The target was a Hemicentin-1-like von Willebrand factor A domain-containing protein from Protostomia, and the sequence used may represent just one of its domains.

Target sequence: SSLAFVFDTTGSMGNDLKQVREGAQKIFDAVQRRKDKAINNYVFVPFNDPGVGPAIVTTDTTYFQQVLQNVQVHGGGDCPELCLTGIKTALDRAYPNSFLYVFTDASAKDVHLLSEVLNLIQTKQCQVVVFVLTGDCNNPQDPRFMAYFEIASTSGGQVFNLQKGQVNKV

The starting design was a 68-residue minibinder with three helices.

Starting sequence: SIKNFKDLAILTSIVLLNDKKLGRKLLRLFYKLQYATEEDYEKIFKEFEKVAKEYKRKLEEEERRRRQ

Predicted structure:
Amino acid sequence: SSLAFVFDTTGSMGNDLKQVREGAQKIFDAVQRRKDKAINNYVFVPFNDPGVGPAIVTTDTTYFQQVLQNVQVHGGGDCPELCLTGIKTALDRAYPNSFLYVFTDASAKDVHLLSEVLNLIQTKQCQVVVFVLTGDCNNPQDPRFMAYFEIASTSGGQVFNLQKGQVNKV
Amino acid sequence: SIKNFKDLAILTSIVLLNDKKLGRKLLRLFYKLQYATEEDYEKIFKEFEKVAKEYKRKLEEEERRRRQ
Repeated sequence: SSLAFVFDTTGSMGNDLKQVREGAQKIFDAVQRRKDKAINNYVFVPFNDPGVGPAIVTTDTTYFQQVLQNVQVHGGGDCPELCLTGIKTALDRAYPNSFLYVFTDASAKDVHLLSEVLNLIQTKQCQVVVFVLTGDCNNPQDPRFMAYFEIASTSGGQVFNLQKGQVNKV
Repeated sequence: SIKNFKDLAILTSIVLLNDKKLGRKLLRLFYKLQYATEEDYEKIFKEFEKVAKEYKRKLEEEERRRRQ
């Protein structure tokens, strides 16, 4: 299996970048401690408007930790981002039975990919956890956030929306 | 110490990986916090800390057993 991080690198993420790097490192450490499932490689997929990637795929744990700790933010223009494209890219590169952790501060504009992403999740039996960070881009009224809940539900993962109050019901 | 939603979410996701029972307990507390009034925040954070301590203790015990 793989451990994959799908990371929103838009400029709005800058305010949380340190805590997100620390959180990702803690997740990495926790996955490394699991006895019942070995991780064979690591996948990192940045996404930003207008592009996704390039994906980094490696077996080198030291290198992968450096990638996580050196992630930078830039650009950004509009709030909805290519999150589903990022997730799809990670699912394409990951081994079956993998764990994907997604960090974003916004809804996805590429929701037309939802059916394809759900099919990949079921085919590869991957678990997807989505962290939606606080900020102006986290608009709880945006119905496109439902895509994240469907992805999490189908995969046996969770959506953690860090904006106070509800985004939408699950 | 856990004092913000981000730390709670990260902890909950980590515990869910390794201990489904404790992880689901944290997940319920996370959802409770989303709808809680500020009056209840301190109580809910204390419950989070209690479960986190239990998880840490179980993890340390497991590590000790592996070394033996």

The site lay where a target helix, running through Q19, G23, I27 and A30, met strands carrying F99, F103, F131 and Q158 to N161. Loops bordered it, with R34 and K35 on one side and L162 to Q166 on the other. The binder faced this surface mainly with its first two helices.

All structures here were computed, and every statement about binding rests on a prediction for the interface, with nothing measured. Each design carried one substitution and was compared with the template, meaning the best design up to that point.

## Design 1: E62Y

E62Y, in the binder's third helix, left predicted affinity about the same. Neither the glutamate nor the tyrosine kept a steady contact with the target, so the new aromatic ring apparently had no surface to bury itself against. The starting design remained the template.

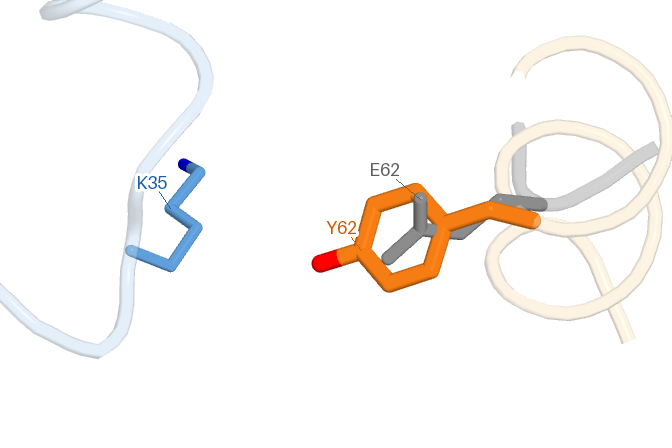
E62Y is shown with target K35, with the old side chain in gray, the new one in orange and the target's residues in blue. Here and below, any dashes link polar atoms that lie close in one sampled model; only those that persist from model to model count as bonds in the text.

## Design 2: N4D

With N4D, in the loop before the binder's first helix, predicted affinity was essentially unchanged. The asparagine had only grazed target Q19, whereas the aspartate formed a hydrogen bond with it. A hydrogen bond near solvent often just replaces one with water, which may explain why it brought no clear gain. The substitution was not kept.

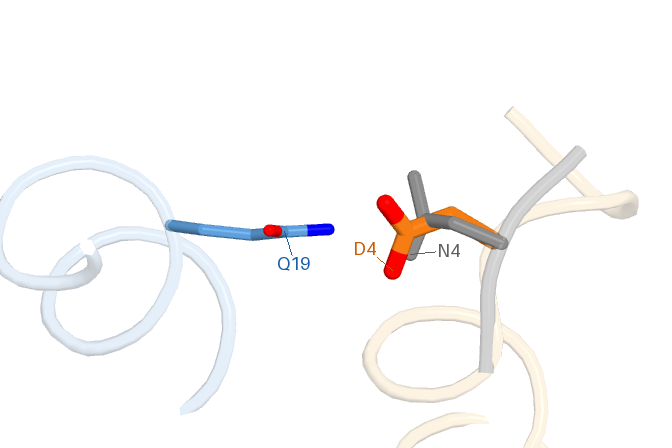
N4D is shown beside target Q19.

## Design 3: F5V

Predicted affinity held level after F5V, near the start of the binder's first helix. The phenylalanine had rested against target L162 and K164, while the much smaller valine just brushed L162. Since that loss cost little, the ring probably contributed only modestly at this edge of the site. The template kept F5.

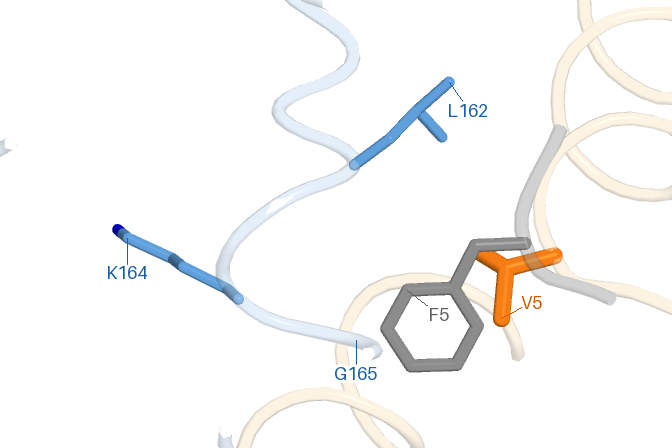
F5V is shown with target L162, K164 and G165.

## Design 4: F5L

F5L made no real difference to predicted affinity. Leucine preserved the contact with target L162 but not with K164, and neighbouring binder K6 stopped lying against target D16. Together with the valine result, this suggested that position 5 accepted nonpolar side chains of quite different sizes. The template was unchanged.

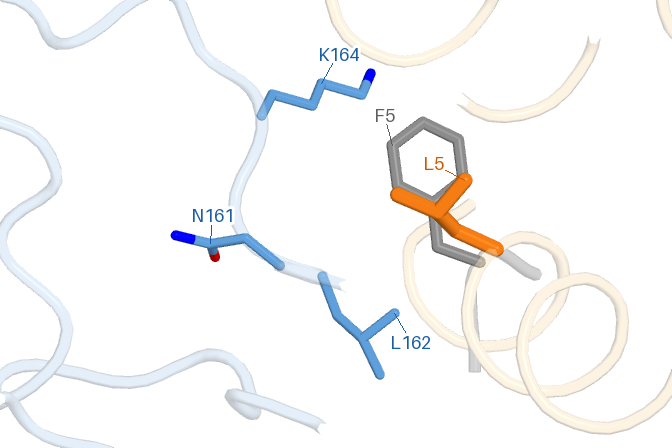
F5L is shown with target N161, L162 and K164.

## Design 5: I14A

The design carrying I14A, in the binder's first helix, matched the template in predicted affinity. Isoleucine had sat against K26, I27 and A30 of the target helix, and alanine made only glancing contact with K26 and A30.

Other contacts shifted as well. Binder F5 reached target V167, binder L17 reached target Y101, and binder N18 formed a hydrogen bond to the backbone of target A30. Meanwhile, binder S13 parted from target F131 and F160, and binder L16 from target Q158. The gains may have offset the losses, a reminder that one substitution can rearrange contacts well beyond its own position. I14 stayed in the template.

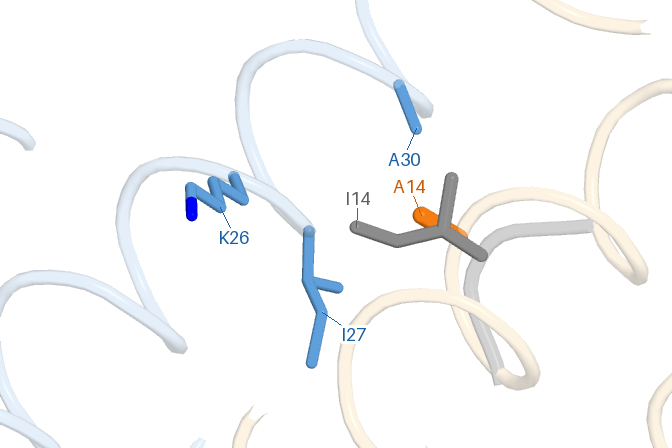
I14A is shown with target K26, I27 and A30.

## Design 6: L59K

L59K, in the binder's third helix, gave about the same predicted affinity. The leucine had been at the very limit of contact with target R33, and the lysine had no lasting partner. A flexible, charged side chain can turn toward water, and there was seemingly little packing to lose. The substitution was set aside.

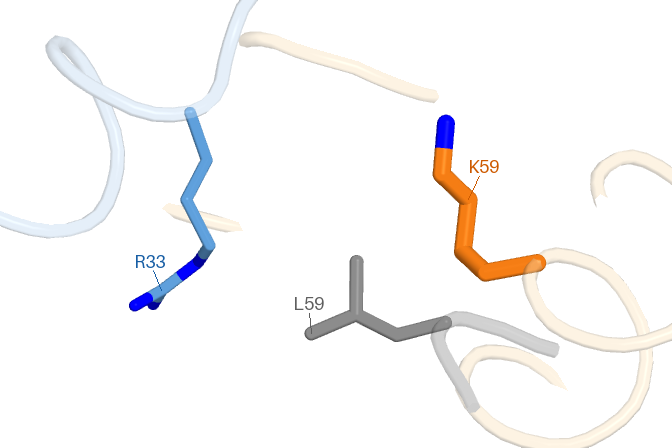
L59K is shown near target R33.

## Design 7: F30M

Predicted affinity was far lower with F30M, in the binder's second helix. The phenylalanine had lain against target F160 and L162, but the methionine variant could not be placed reliably on the target, so its contacts were unknown. Methionine is also hydrophobic, yet it is flexible and lacks a broad, flat face. The shape of the ring therefore probably mattered, whether for meeting the target or for supporting the binder's own fold. The template retained F30.

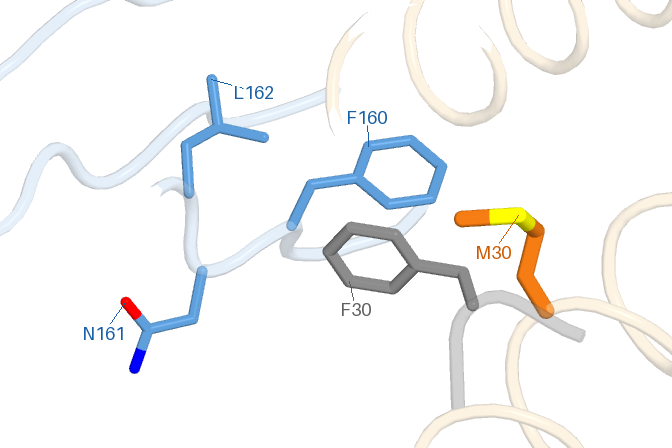
F30M is shown with target F160, N161 and L162.

## Design 8: I10E

I10E, in the binder's first helix, made predicted affinity much lower. Isoleucine had fitted between G23, K26 and I27 of the target helix and the rings of target F103 and F131. With glutamate, no trustworthy arrangement of the complex emerged. A likely reason is that a carboxylate must give up its surrounding water to enter such a nonpolar space, a cost that nearby target K26 apparently could not repay. I10 was retained.

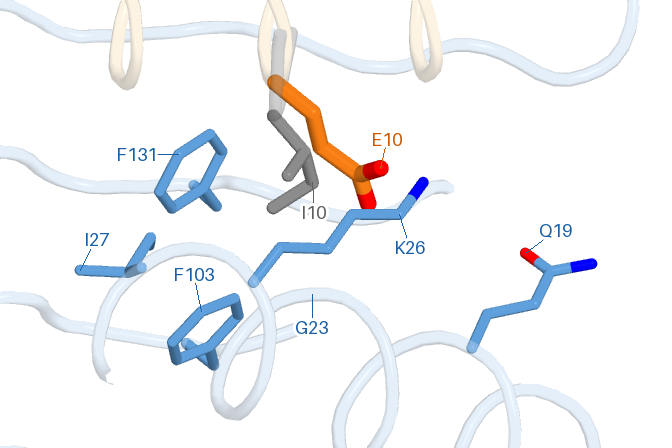
I10E is shown with target Q19, G23, K26, I27, F103 and F131.

## Design 9: L16T

With L16T, late in the binder's first helix, predicted affinity was lower. Leucine had leaned on target Q158, and the shorter, more polar threonine made no consistent contact. The lost reach may have contributed, although I14A had removed the same contact without a net penalty. Threonine also branches close to the backbone and suits a helix less well than leucine does. The template kept L16.

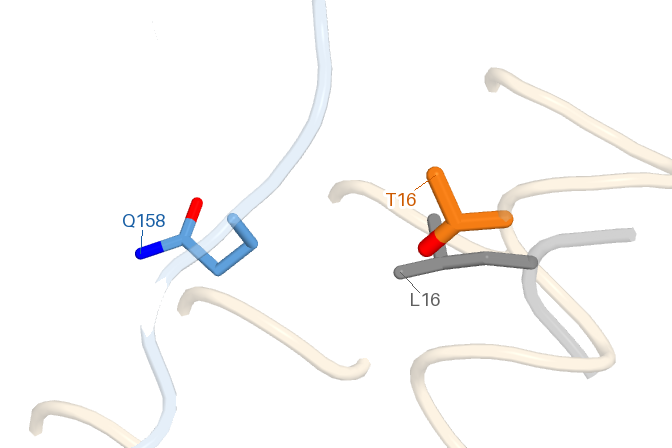
L16T is shown beside target Q158.

## Design 10: N18W

Predicted affinity hardly moved with N18W, at the end of the binder's first helix. Asparagine had skimmed target A30 and R34, and tryptophan settled against R34. Binder L59 also came to rest on target R33, binder E63 formed a salt bridge with that arginine, and binder K6 lost its packing against target D16. The added contacts lay at the charged rim of the site, where competition from water may have limited their worth. The substitution was not carried forward.

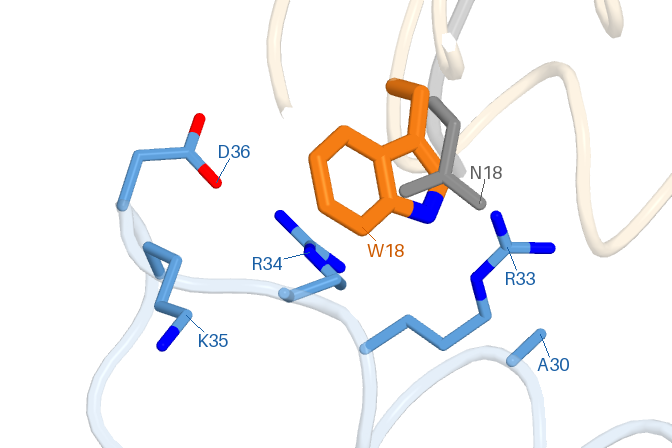
N18W is shown with target A30, R33, R34, K35 and D36.

## Design 11: K6F

K6F, in the binder's first helix, gave higher predicted affinity. Lysine had touched target D16, Q19 and L162, making a salt bridge with D16 and a hydrogen bond with Q19. Phenylalanine gave up both polar bonds but stayed against Q19 and L162, and it also reached target V20, G23, F103 and L133. Elsewhere, binder S13 lost contact with target F131.

The ring seems to have filled a hydrophobic pocket that lysine had left unused, and burying that surface was plausibly worth more than the polar bonds at its edge. This design became the template.

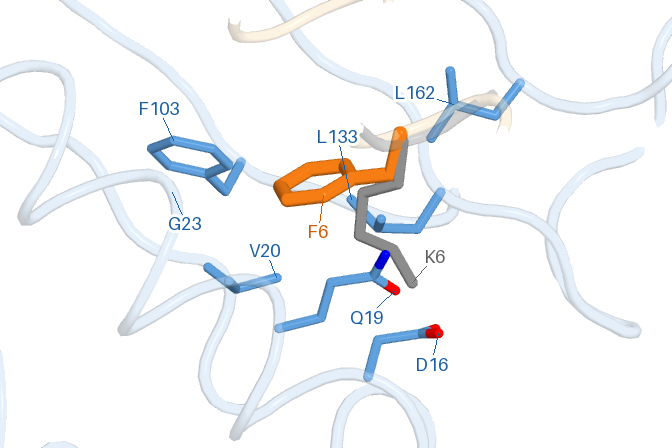
K6F is shown with target D16, Q19, V20, G23, F103, L133 and L162.

## Design 12: R66Q

R66Q, near the end of the binder's third helix, left predicted affinity level with that of the K6F template. Arginine and glutamine both lay against target K35. Removing a positive charge beside a lysine might be expected to help, but water probably screened any repulsion at this outlying position. R66 was kept.

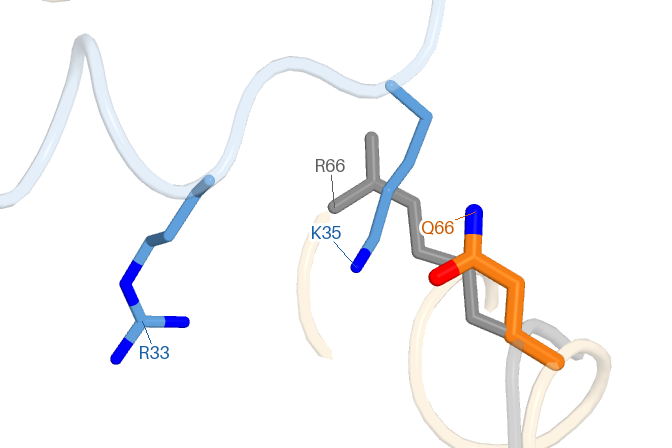
R66Q is shown with target R33 and K35.

## Design 13: D7E

No appreciable change in predicted affinity followed D7E, in the binder's first helix. Aspartate had made only marginal contact with target Q19 and K26, and the longer glutamate held on to neither. The contact between binder R66 and target K35 also disappeared. None of these contacts appeared to carry much weight, and the template stayed as it was.

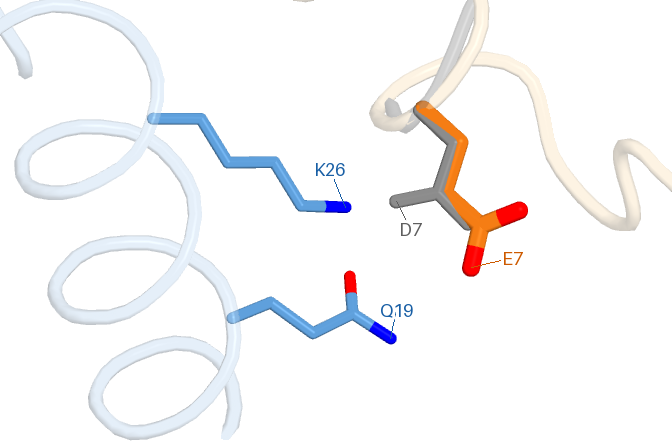
D7E is shown with target Q19 and K26.

## Design 14: A36L

Predicted affinity was lower after A36L, in the loop following the binder's second helix. Alanine had been just within reach of target K164, whereas leucine found no stable partner, and binder F30 lost its contact with target L162. The bulkier side chain may have disturbed the loop and the adjoining helix, though the contacts alone did not establish a cause. The template kept A36.

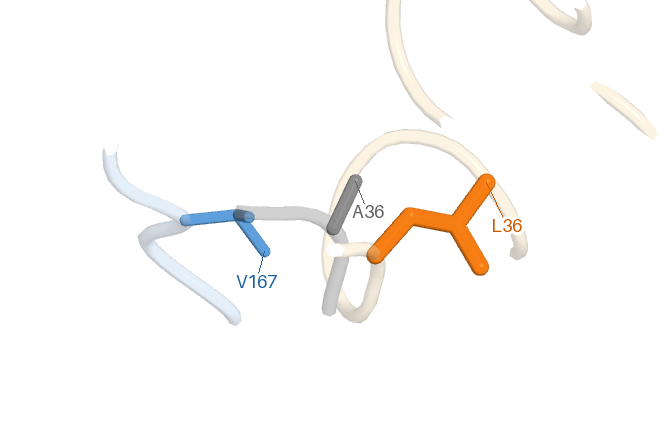
A36L is shown near target V167.

## Design 15: F30Y

F30Y resulted in far lower predicted affinity. In the template, this phenylalanine of the binder's second helix met target F160 and L162, while the tyrosine variant yielded no dependable model of the complex. Tyrosine keeps the ring and adds only a hydroxyl, which needs both room and a hydrogen-bonding partner. Taken with F30M, this pointed to a closely fitted, nonpolar space that suited phenylalanine in particular. F30 again stayed.

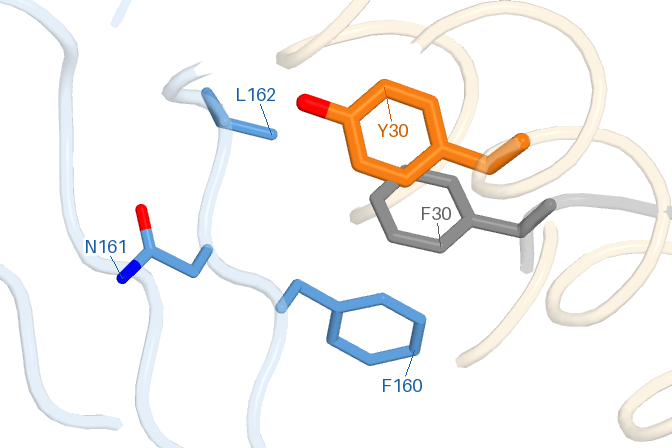
F30Y, laid onto the earlier design's pose, is shown with target F160, N161 and L162.

## Design 16: Y31W

Y31W, in the binder's second helix, produced much the same predicted affinity as the template. Tyrosine had lightly touched target V159, and tryptophan made no persistent contact. The larger ring was tolerated but apparently found nothing further to cover, so it was not adopted.

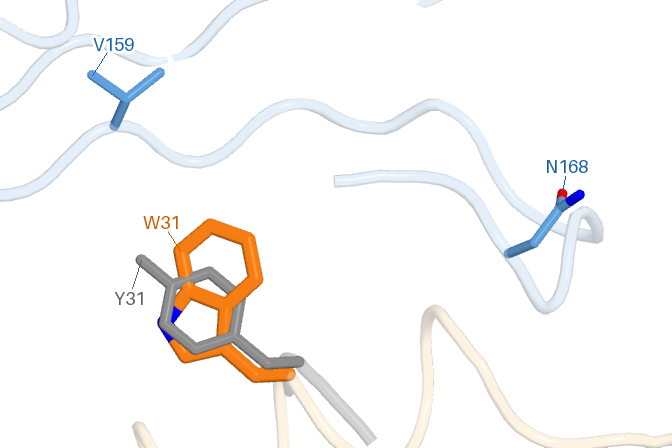
Y31W is shown with target V159 and N168.

## Design 17: K3M

With K3M, in the binder's opening loop, predicted affinity was higher. Neither lysine nor methionine was in steady contact with the target, so the contacts did not explain the result. An indirect effect of removing the charge, or of changing how the first helix began, was possible but unproven. This design, which also carried K6F, became the template.

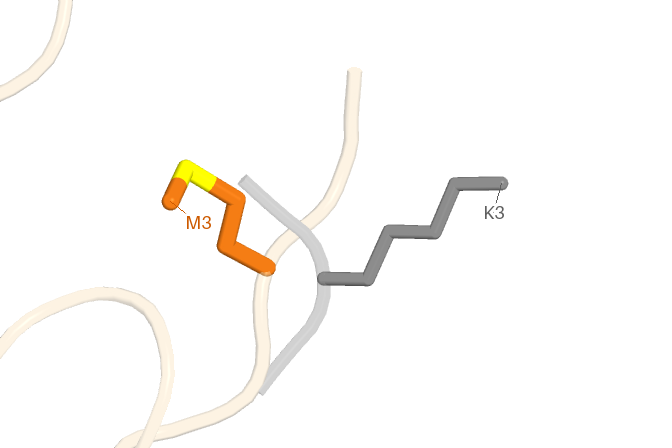
K3M is shown with no target residue close enough to be drawn.

## Design 18: T12I

T12I, in the binder's first helix, gave lower predicted affinity. Threonine and isoleucine both lay against target F160, so the extra hydrophobic bulk found no new partner, and binder L16 lost its contact with target Q158. The larger side chain may have crowded a spot that threonine already filled well. The substitution was not kept.

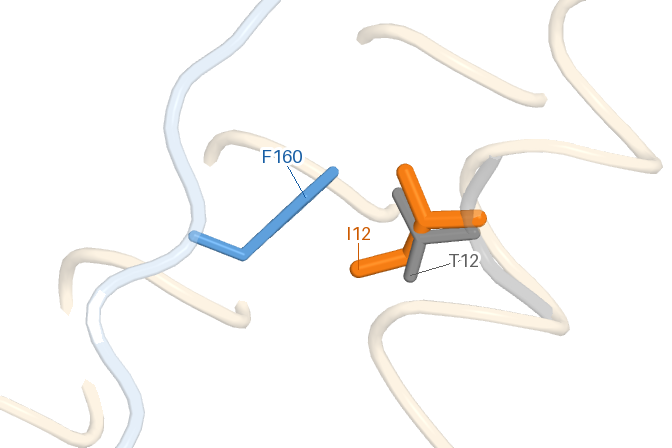
T12I is shown beside target F160.

## The final design

The best design overall was K3M+K6F, which had higher predicted affinity than the starting design and a confidently modelled interface.

Final sequence: SIMNFFDLAILTSIVLLNDKKLGRKLLRLFYKLQYATEEDYEKIFKEFEKVAKEYKRKLEEEERRRRQ

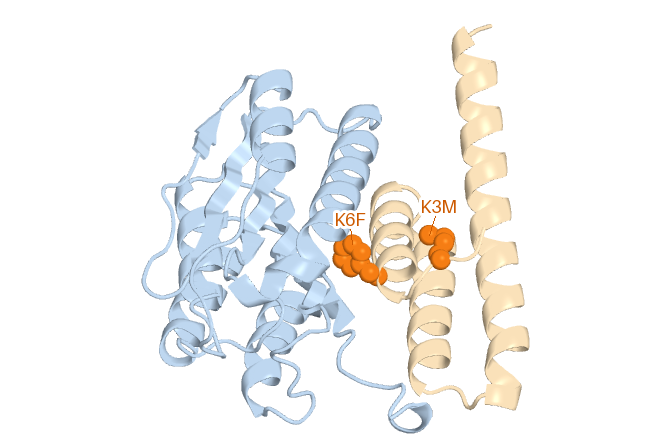
The whole final complex is shown with the target in pale blue, the binder in pale orange and the side chains that differ from the start as orange spheres.

## What this target wants from a binder

The predictions favored a well-fitted hydrophobic centre built on binder positions 6, 10 and 30. Position 6 did better with phenylalanine than lysine, reaching the pocket around target V20, F103, L133 and L162. Position 10 suited nonpolar isoleucine, between the target helix and target F103 and F131. Position 30 called for phenylalanine against target F160, with neither methionine nor tyrosine able to stand in.

Around that centre, the predictions preferred the binder's modestly sized threonine at 12, leucine at 16, small alanine at 36 and, for unclear reasons, methionine at 3. In the final model, binder A9, L17 and L27 added packing, and binder Y31 and Q34 made hydrogen bonds to the target backbone. Of these, only Y31 was varied, and it tolerated tryptophan.

The changes to avoid, by these predictions, were a negative charge at binder position 10, an altered side chain at 30, a shorter polar one at 16 and extra bulk at 12 or 36. Binder positions 5 and 14 tolerated smaller side chains, and the substitutions tried at the rim and along the third helix left predicted affinity about where it was.